# A minibinder against carboxy-S-adenosyl-L-methionine synthase

The surface covered by this binder, on bacterial carboxy-S-adenosyl-L-methionine synthase, was a stretch of helix bearing both charged and hydrophobic side chains, together with neighbouring loops and helices. Every structure and every effect on binding that follows was computed, and none was measured.

The target sequence: MSDFNFGKETAAVFDDMLERSVPFYKELQRMMCEIAVDFAVDGTNIYDLGCSTGITLSNICDAVTTAAKMDVKYIGIDYSQNMLDKCGERFAENKLTKDYSLICADLNNGVNITNASVVVMNLTLQFVRPLHREQVIKSIFNGLNANGCLILLEKVLGNNSDFNRMFIKYYYEMKKKNGYTELEIAQKREALENILVPYRLDENKALLKKSGFVHYDTFFKWYNFCGVVALKSS

The starting design, an 80-residue minibinder: GDEAKDAAIDREHPGITDPEVRRLIREALFVILNGSGEEALDEAEDLADEILDAGKAAGQIKSMKQVIDILADVADALRQ

Predicted starting complex, target first:
């Protein structure tokens, strides 16, 4: 039991499970990279909050480096040291920049963001307690440089419980087509997570507004998933 | 508060009248809406089992699906 069996799963196993559970996963990764390239600024930081095994952060690093020669520092923050270890292996194995930092921290305790041109939250805000979400988004706003952006991908509730039930049904059908079993989908825990934990899109937008963001727009919407880009204006 | 949660239960599911069932529903909503991560979901999952058991004993709930639907409807009403 002390061997951390769950923590020894390969990055490939976790990546496969994620890809099968996120609608249009590869397109979403491409879109987030496209946005990040347009906002990245030489001499600044790019943060991935809840970076996990580093798929998104490494893809952004690759895209920014390919697009232009820039001096950008990549900062991954995750609660799980095991995930951060796998993130570091990914950077090493893919011959990515050495100018990165991995920080083991719980976002519920706050986050320190400085000199950021891009901040990403990819399916992470739902793990921040509702009480603390405003504080986290405000920290992002304050840490972004002028003309920087937040890229926020989240599960979202439908506008009422009937729409939400409908969208979750379609989500479960997608997971079945992608190889999830009826047992995995029927778990009581997943039902609770998908119904109670996310915010509605308008609640996430209200959070952005009261944190200081004036301009934000939806770049992706699929039933219970939504991507928003938010600008810190000058 | 508890008053808002009770009003939402009355509005969305007026057949849920048993005091213990209502208390457990309020507790589950508090845990999931104010907690985070795996521990909150573990506790909410245990409370869902308790809601089902108490609801069956009271003749007001027949299935876990009904428990989940009640929690979703009441949470939605609280967000409105």
């Amino acid at each position: 039991m002390s061997d951390f069996n769950f923590g020894k799963e390969t990055a490939a196993v976790f990546d496969d499970m994620l890809e099968r559970s996120v609608p249009f996963y590869k397109e979403l990764q491409r879109m987030m990279c496209e946005i990040a390239v347009d906002f990245a600024v030489d001499g600044t930081n790019i943060y991935d909050l809840g970076c996990s095994t580093g798929i998104t952060l490494s893809n952004i690093c690759d895209a920014v480096t390919t697009a232009a020669k820039m001096d950008v520092k990549y900062i991954g923050i995750d609660y799980s040291q095991n995930m951060l270890d796998k993130c570091g292996e990914r950077f090493a194995e893919n011959k990515l920049t050495k100018d990165y930092s991995l920080i083991c921290a719980d976002l519920n305790n706050g986050v320190n963001i400085t000199n950021a041109s891009v901040v990403v939250m990819n399916l992470t805000l739902q793990f921040v307690r509702p009480l603390h979400r405003e504080q986290v988004i405000k920290s992002i706003f304050n840490g972004l440089n002028a003309n920087g952006c937040l890229i926020l991908l989240e599960k979202v509730l439908g506008n009422n419980s009937d729409f939400n039930r409908m969208f979750i049904k379609y989500y479960y059908e997608m997971k079945k087509k992608n190889g999830y079993t009826e047992l995995e989908i029927a778990q009581k825990r997943e039902a609770l997570e998908n119904i109670l934990v996310p915010y509605r899109l308008d609640e996430n937008k209200a959070l952005l507004k009261k944190s200081g963001f004036v301009h934000y727009d939806t770049f992706f919407k699929w039933y219970n998933f939504c991507g928003v880009v938010a600008l810190k204006s000058s | 508060g508890d008053e808002a949660k009770d009003a939402a239960i009355d509005r969305e599911h007026p057949g849920i009248t048993d005091p213990e069932v209502r208390r457990l529903i309020r507790e589950a909503l508090f845990v999931i809406l104010n907690g985070s991560g795996e521990e909150a979901l573990d506790e909410a999952e245990d409370l869902a089992d308790e809601i089902l058991d108490a609801g069956k004993a009271a003749g007001q709930i027949k299935s876990m699906k009904q428990v989940i639907d009640i929690l979703a409807d009441v949470a939605d009403a609280l967000r409105q």

At the start, the binder's Ile32, Leu41 and Leu71 covered a hydrophobic patch formed by the target's Leu192 and Leu196. Acidic residues on binder helix 3 faced the target's Lys188 and Arg189, and others on helix 4 faced Arg165. All mutations were in the binder, and each variant was built on, and compared with, the best design so far.

## The Arg189 side and the hydrophobic patch

We began with p.Glu38Asp and p.Gln80Leu, a pair predicted to be neutral. The shorter Asp38 kept the salt bridge and backbone hydrogen bond to the target's Arg189, although it sat near the like charge of the target's Asp3. Residue 80 only brushed the target before and after. Neither mutation was kept.

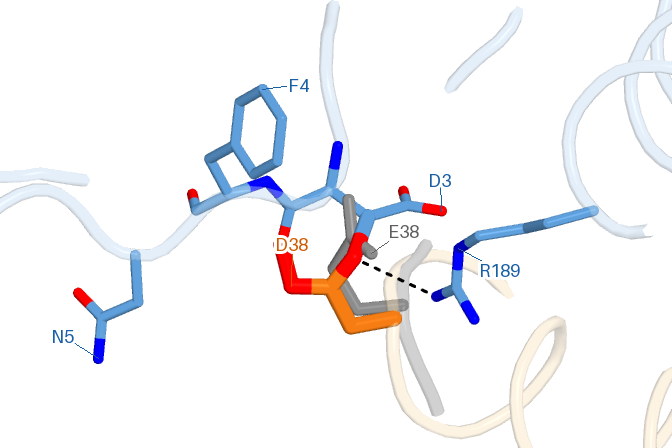
The p.Glu38Asp mutation near Arg189 and Asp3, with the old side chain in gray, the new one in orange and target residues in blue. Each close-up shows one of several predicted models, with close polar atoms joined by dashes; only those that persist from model to model count as bonds in the text.

With p.Ile32Leu and p.Leu71Met, predicted affinity was essentially unchanged. Both positions still rested against the target's Leu196, and Met71 also reached Leu192. The patch seemed to accept these similarly sized hydrophobic substitutes, but the starting design stayed in place.

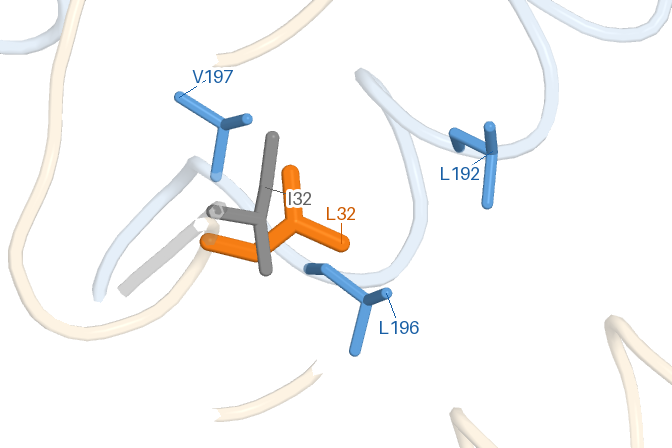
The p.Ile32Leu mutation with target residues Leu192, Leu196 and Val197.

Combining p.Glu45Ala with p.Ala75Glu brought no predicted gain or loss. Alanine at 45 gave up a salt bridge to the target's Arg189 and most of the packing around Lys188 and Leu192. Meanwhile Glu75 leaned on Leu196, and the binder's Ile68 met Ala191. The effects may have cancelled, and the pair was dropped.

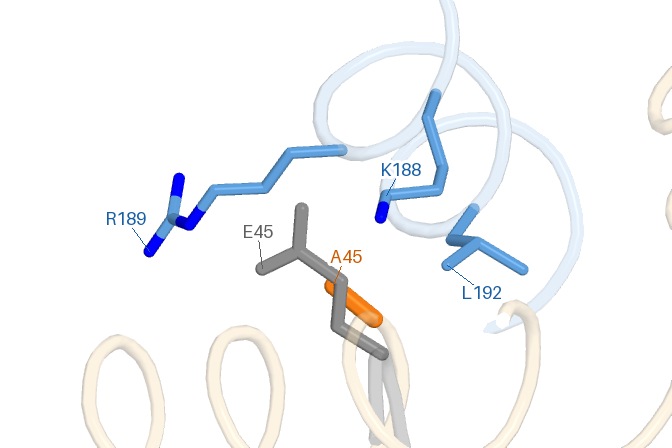
The p.Glu45Ala mutation with target residues Lys188, Arg189 and Leu192.

The single mutation p.Leu29His, in helix 2, was predicted to be beneficial. Leucine had made no lasting contact, and histidine merely grazed the target's Leu196. Elsewhere, the binder's Leu33 and Ala48 gained contact with Pro130 and Leu192 respectively, while Leu41 lost touch with Arg189. That suggested a small reseating of the binder, and this variant became the best design so far.

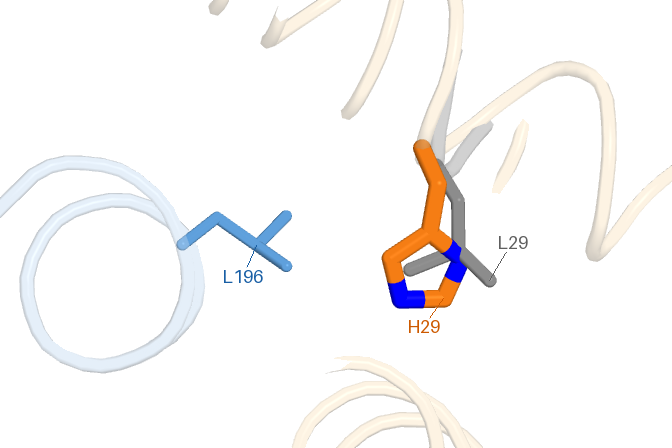
The p.Leu29His mutation beside the target's Leu196.

For p.Leu71Phe, in helix 4, predicted affinity was lower. The ring pressed against the target's Leu192 and Leu196, which leucine now only skimmed, but packing was lost between binder Ala48 and Leu192 and between binder Arg79 and Glu203. A rigid ring may have propped the surfaces apart where flexible methionine had fitted. Leu71 stayed.

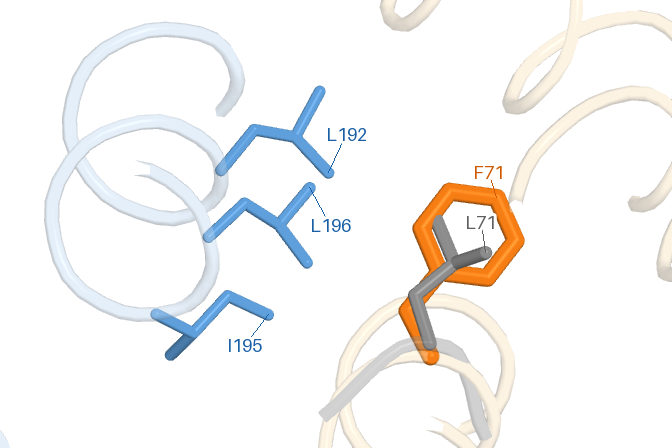
The p.Leu71Phe mutation with target residues Leu192, Ile195 and Leu196.

## The flanking loops and helix 4

The variant carrying p.Leu33Ile and p.Asp69Leu was predicted to bind far worse. Leu33 had lain against the target's Pro130 and Leu131, and Asp69 had formed a salt bridge with Arg165. The variant could not be placed reliably on the target and was discarded. Leucine cannot pair with arginine as aspartate does, but either mutation could have contributed.

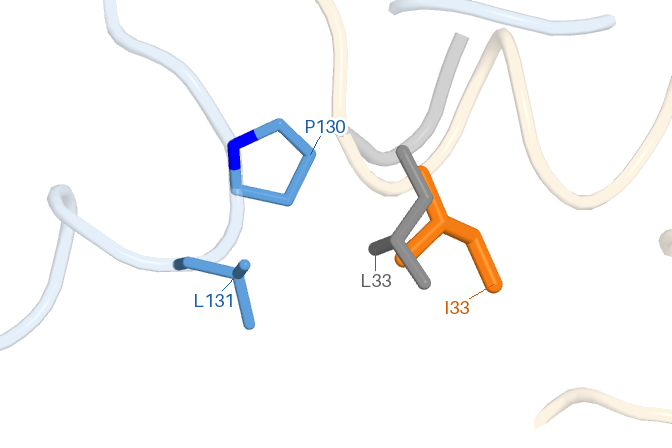
The p.Leu33Ile mutation with target residues Pro130 and Leu131.

Next, p.Ile32Leu with p.Arg79His gave a predicted loss. Leu32 kept the target's Leu196 but lost Val197. His79 still hydrogen-bonded to Glu203, yet lacked arginine's salt bridge to it and the hydrogen bond to the Pro198 backbone. Since Leu32 had been tolerated in an earlier pair, the shorter, largely uncharged histidine was the likelier cause. Both were rejected.

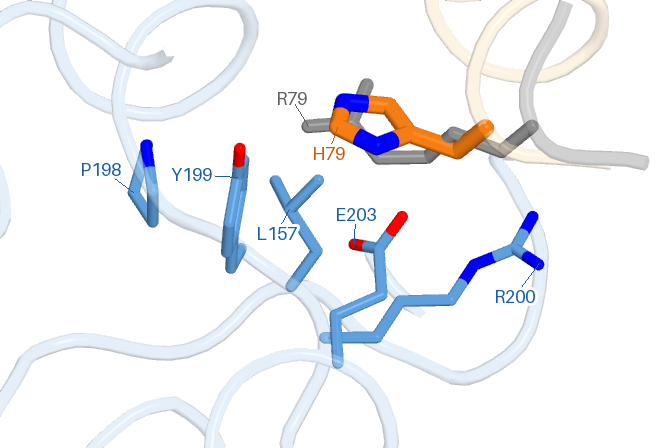
The p.Arg79His mutation with target residues Leu157, Pro198, Tyr199, Arg200 and Glu203.

On its own, p.Ala75Pro was predicted to destabilize the complex severely. Alanine had only light contact with the target's Ile195 and Leu196, and no dependable binding arrangement emerged for proline. Lacking a backbone amide hydrogen, proline probably disrupted helix 4, where glutamate had earlier been accommodated. Ala75 was retained.

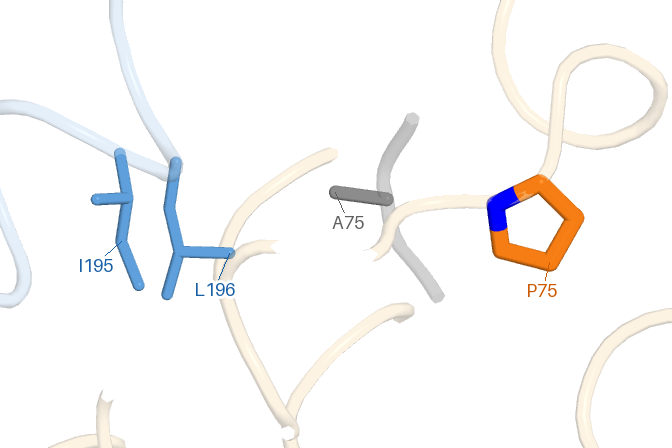
The p.Ala75Pro variant laid onto the earlier design's pose, with target residues Ile195 and Leu196.

Together, p.Asp42Trp and p.Ala72Thr were predicted to be strongly deleterious. Asp42 had paired with the target's Arg189, and Ala72 had nestled against Ile195. Tryptophan removed a charge, and branched threonine may have crowded a close fit. With no trustworthy model of the complex, these explanations could not be separated, and the variant was set aside.

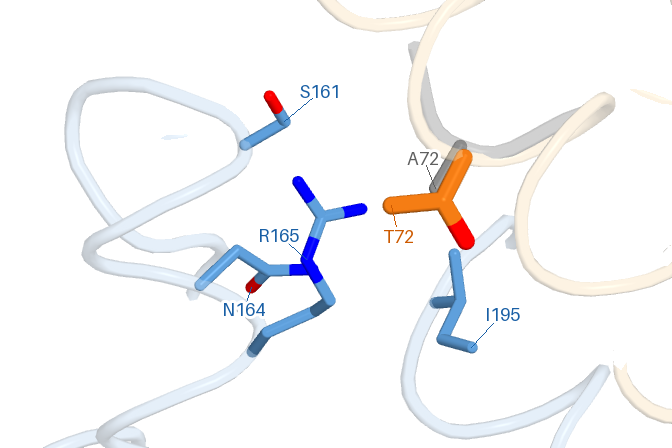
The p.Ala72Thr mutation with target residues Ser161, Asn164, Arg165 and Ile195.

## Along helix 3

Predicted affinity was much lower with p.Glu45Lys and p.Asp49Ala. The original acids had formed salt bridges to the target's Arg189 and Lys188 respectively. The variant's position on the target was uncertain, but removing both acids and pointing a lysine at this positive surface plausibly caused repulsion. Both acids were kept.

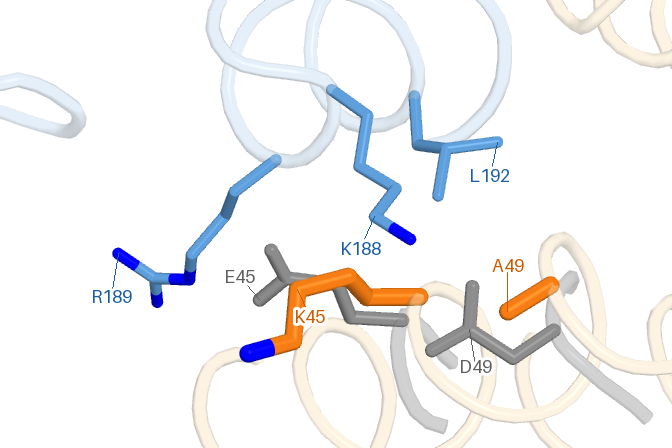
The p.Glu45Lys and p.Asp49Ala mutations with target residues Lys188, Arg189 and Leu192.

Then came p.Ala44Val, which was predicted to be neutral. Valine made fuller contact with the target's Leu192, which alanine had just reached. The added hydrophobic contact brought no clear advantage here, so the best design so far stood.

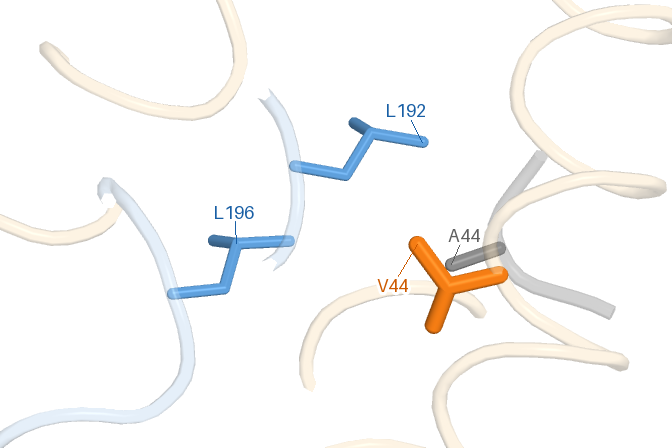
The p.Ala44Val mutation with target residues Leu192 and Leu196.

The pair p.Gly37Leu and p.Lys56Glu was predicted to stabilize the complex. Glycine, at the start of helix 3, had offered no stable contact, whereas leucine settled against the target's Phe127, Arg129 and Val197. The backbones of binder Ile32 and Gly35 also gained hydrogen bonds to Arg129. Residue 56 stayed clear of the target, so Leu37 was the more obvious explanation, though it was not tested alone. Both were carried forward.

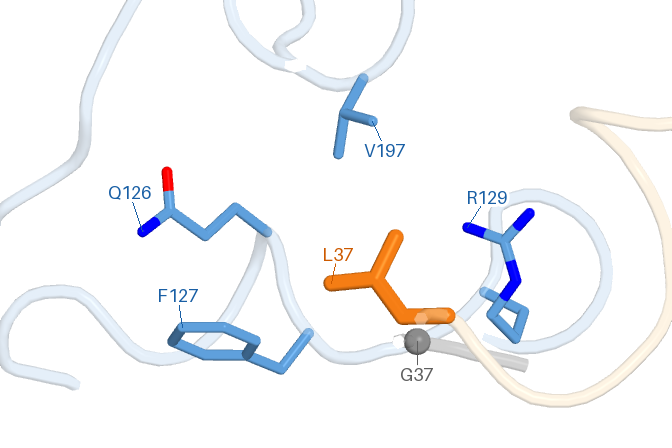
The p.Gly37Leu mutation with target residues Gln126, Phe127, Arg129 and Val197.

Nearby, p.Ala40Gln was predicted to bind worse. Glutamine, like alanine, made only glancing contact with the target's Arg129, but that arginine lost its hydrogen bond to the binder's Ile32 backbone and its packing with Leu37. The longer side chain may have nudged it out of place, and we continued with Ala40.

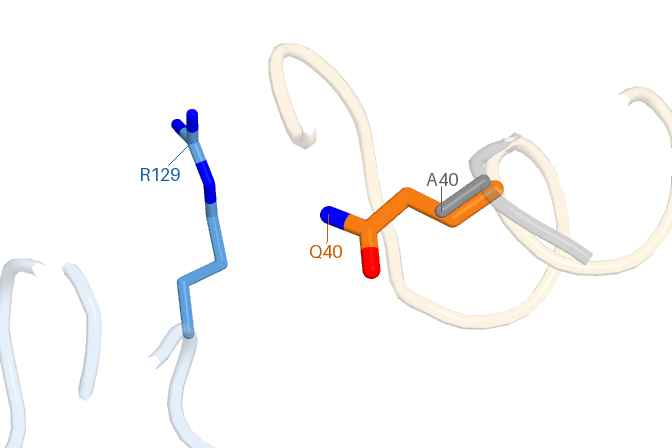
The p.Ala40Gln mutation beside the target's Arg129.

## Around the target's arginines and Leu192

A large predicted loss followed p.Asp69Trp. Tryptophan spread over the target's Arg165, Ile168 and Ile195, at the price of the salt bridge to Arg165. The binder's Glu38, Ala48 and Arg79 also lost contacts, suggesting that the bulky ring shifted the whole binder. More local packing evidently did not make up for this, and Asp69 remained.

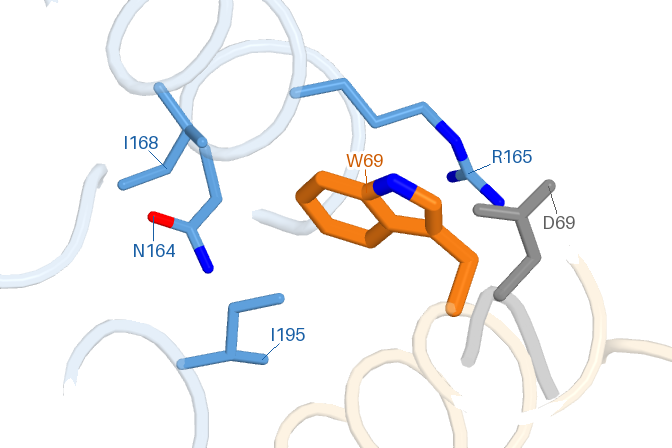
The p.Asp69Trp mutation with target residues Asn164, Arg165, Ile168 and Ile195.

With p.Leu37Asp and p.Leu41Asp, the design was predicted to bind much worse. Asp37 abandoned the site formed by the target's Phe127, Arg129 and Val197, while Asp41 brought a negative charge close to Glu193. The binder's Ile32 and Glu38 lost their bonds to Arg129 and Arg189 respectively. Despite the nearby arginines, this region seemed to suit hydrophobic side chains, and the leucines stayed.

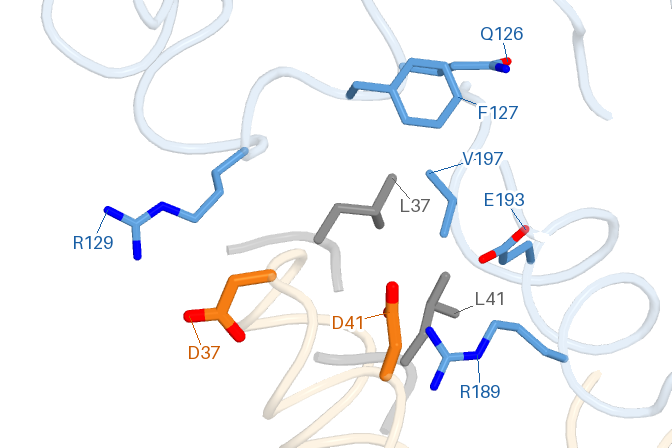
The p.Leu37Asp and p.Leu41Asp mutations with target residues Phe127, Arg129, Arg189, Glu193 and Val197.

The combination of p.Glu38Leu and p.Asp73Arg was predicted to be highly deleterious. Leu38 lost the salt bridge and backbone hydrogen bond to the target's Arg189. Arg73 found a partner in the target's Asp162, but gave up the hydrogen bond to Ser161 and faced Arg165 with a like charge. Contacts from binder Ile32 and Leu37 to Arg129 disappeared too. Either mutation might have dominated, and neither was adopted.

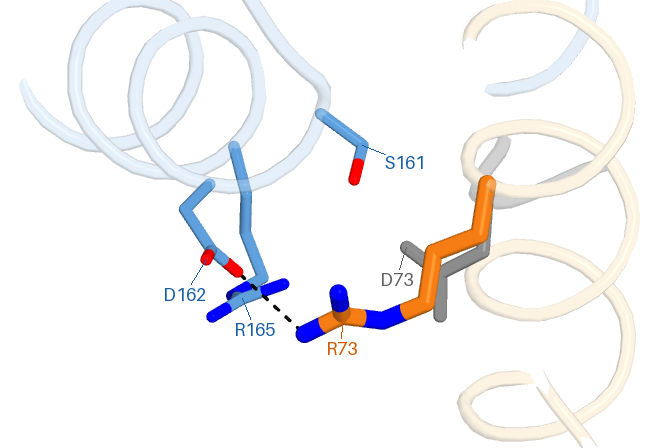
The p.Asp73Arg mutation with target residues Ser161, Asp162 and Arg165.

For p.Asp10Thr with p.Ala44Val, predicted affinity was higher. Val44 again sat against the target's Leu192, while residue 10, in helix 1, made no sustained contact in either form. Valine alone had been neutral in an earlier design, so the contacts did not settle whether the gain came from Thr10, the combination or the changed background. This variant became the best design so far.

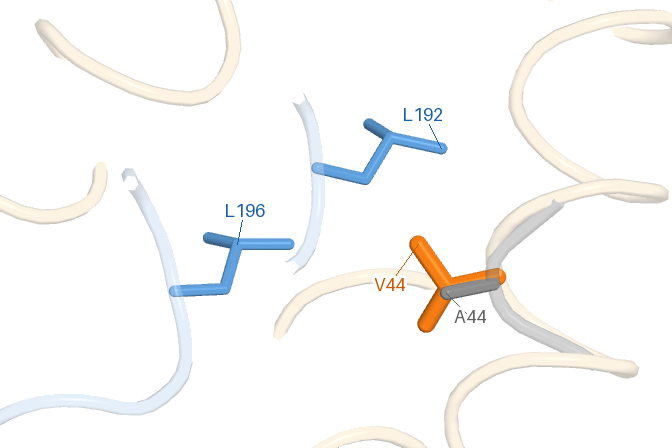
The p.Ala44Val mutation near Leu192 and Leu196 of the target.

Introducing p.Ile68Tyr and p.Asp69Gln was predicted to destabilize the complex greatly. Ile68 had lightly contacted the target's Ala191, Leu192 and Ile195, and Asp69 had paired with Arg165. No convincing bound structure was obtained. Tyrosine may have been too large, and glutamine lacked the charge for a salt bridge. The variant was not kept.

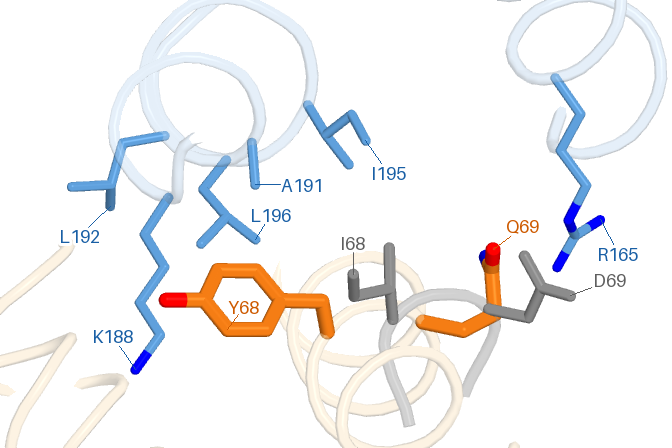
The p.Ile68Tyr and p.Asp69Gln mutations with target residues Arg165, Lys188, Ala191, Leu192, Ile195 and Leu196.

## The complex as a whole

The overall best design carried p.Asp10Thr, p.Leu29His, p.Gly37Leu, p.Ala44Val and p.Lys56Glu. It was predicted to bind far better than the starting design, and its interface was modelled with confidence.

Its sequence: GDEAKDAAITREHPGITDPEVRRLIREAHFVILNGSLEEALDEVEDLADEILDAGEAAGQIKSMKQVIDILADVADALRQ

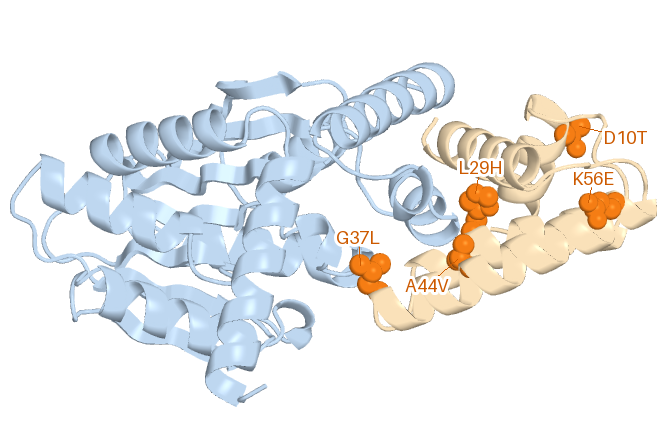
The whole final complex, with the target in pale blue, the binder in pale orange and side chains that differ from the start as orange spheres.

So what did this target want from a binder? The predictions favored compact hydrophobic side chains over its Leu192, Ile195 and Leu196, supplied by the binder's Ile32, Val44, Ala48 and Ala72, with Leu41 alongside. They also favored leucine at binder position 37, against Phe127, Arg129 and Val197, and a small residue at 40, which apparently left Arg129 free to bond with the binder's backbone.

Around that core, the predictions favored acids facing the target's positive charges: Glu38, Asp42 and Glu45 toward Arg189, Asp49 toward Lys188, and Asp69 and Asp73 toward Arg165. Every variant that replaced Asp69 fared far worse, although only tryptophan was tried alone. At the edge, the binder's Arg79 offered the reach and charge to engage Glu203.

The predictions disfavored bulky aromatic rings at binder positions 69 and 71, and proline within helix 4. Judging from paired mutations, they also disfavored acids in place of Leu37 and Leu41, and positive charges at 45 or 73. Added contact tended to be favored only when the surrounding interactions largely survived.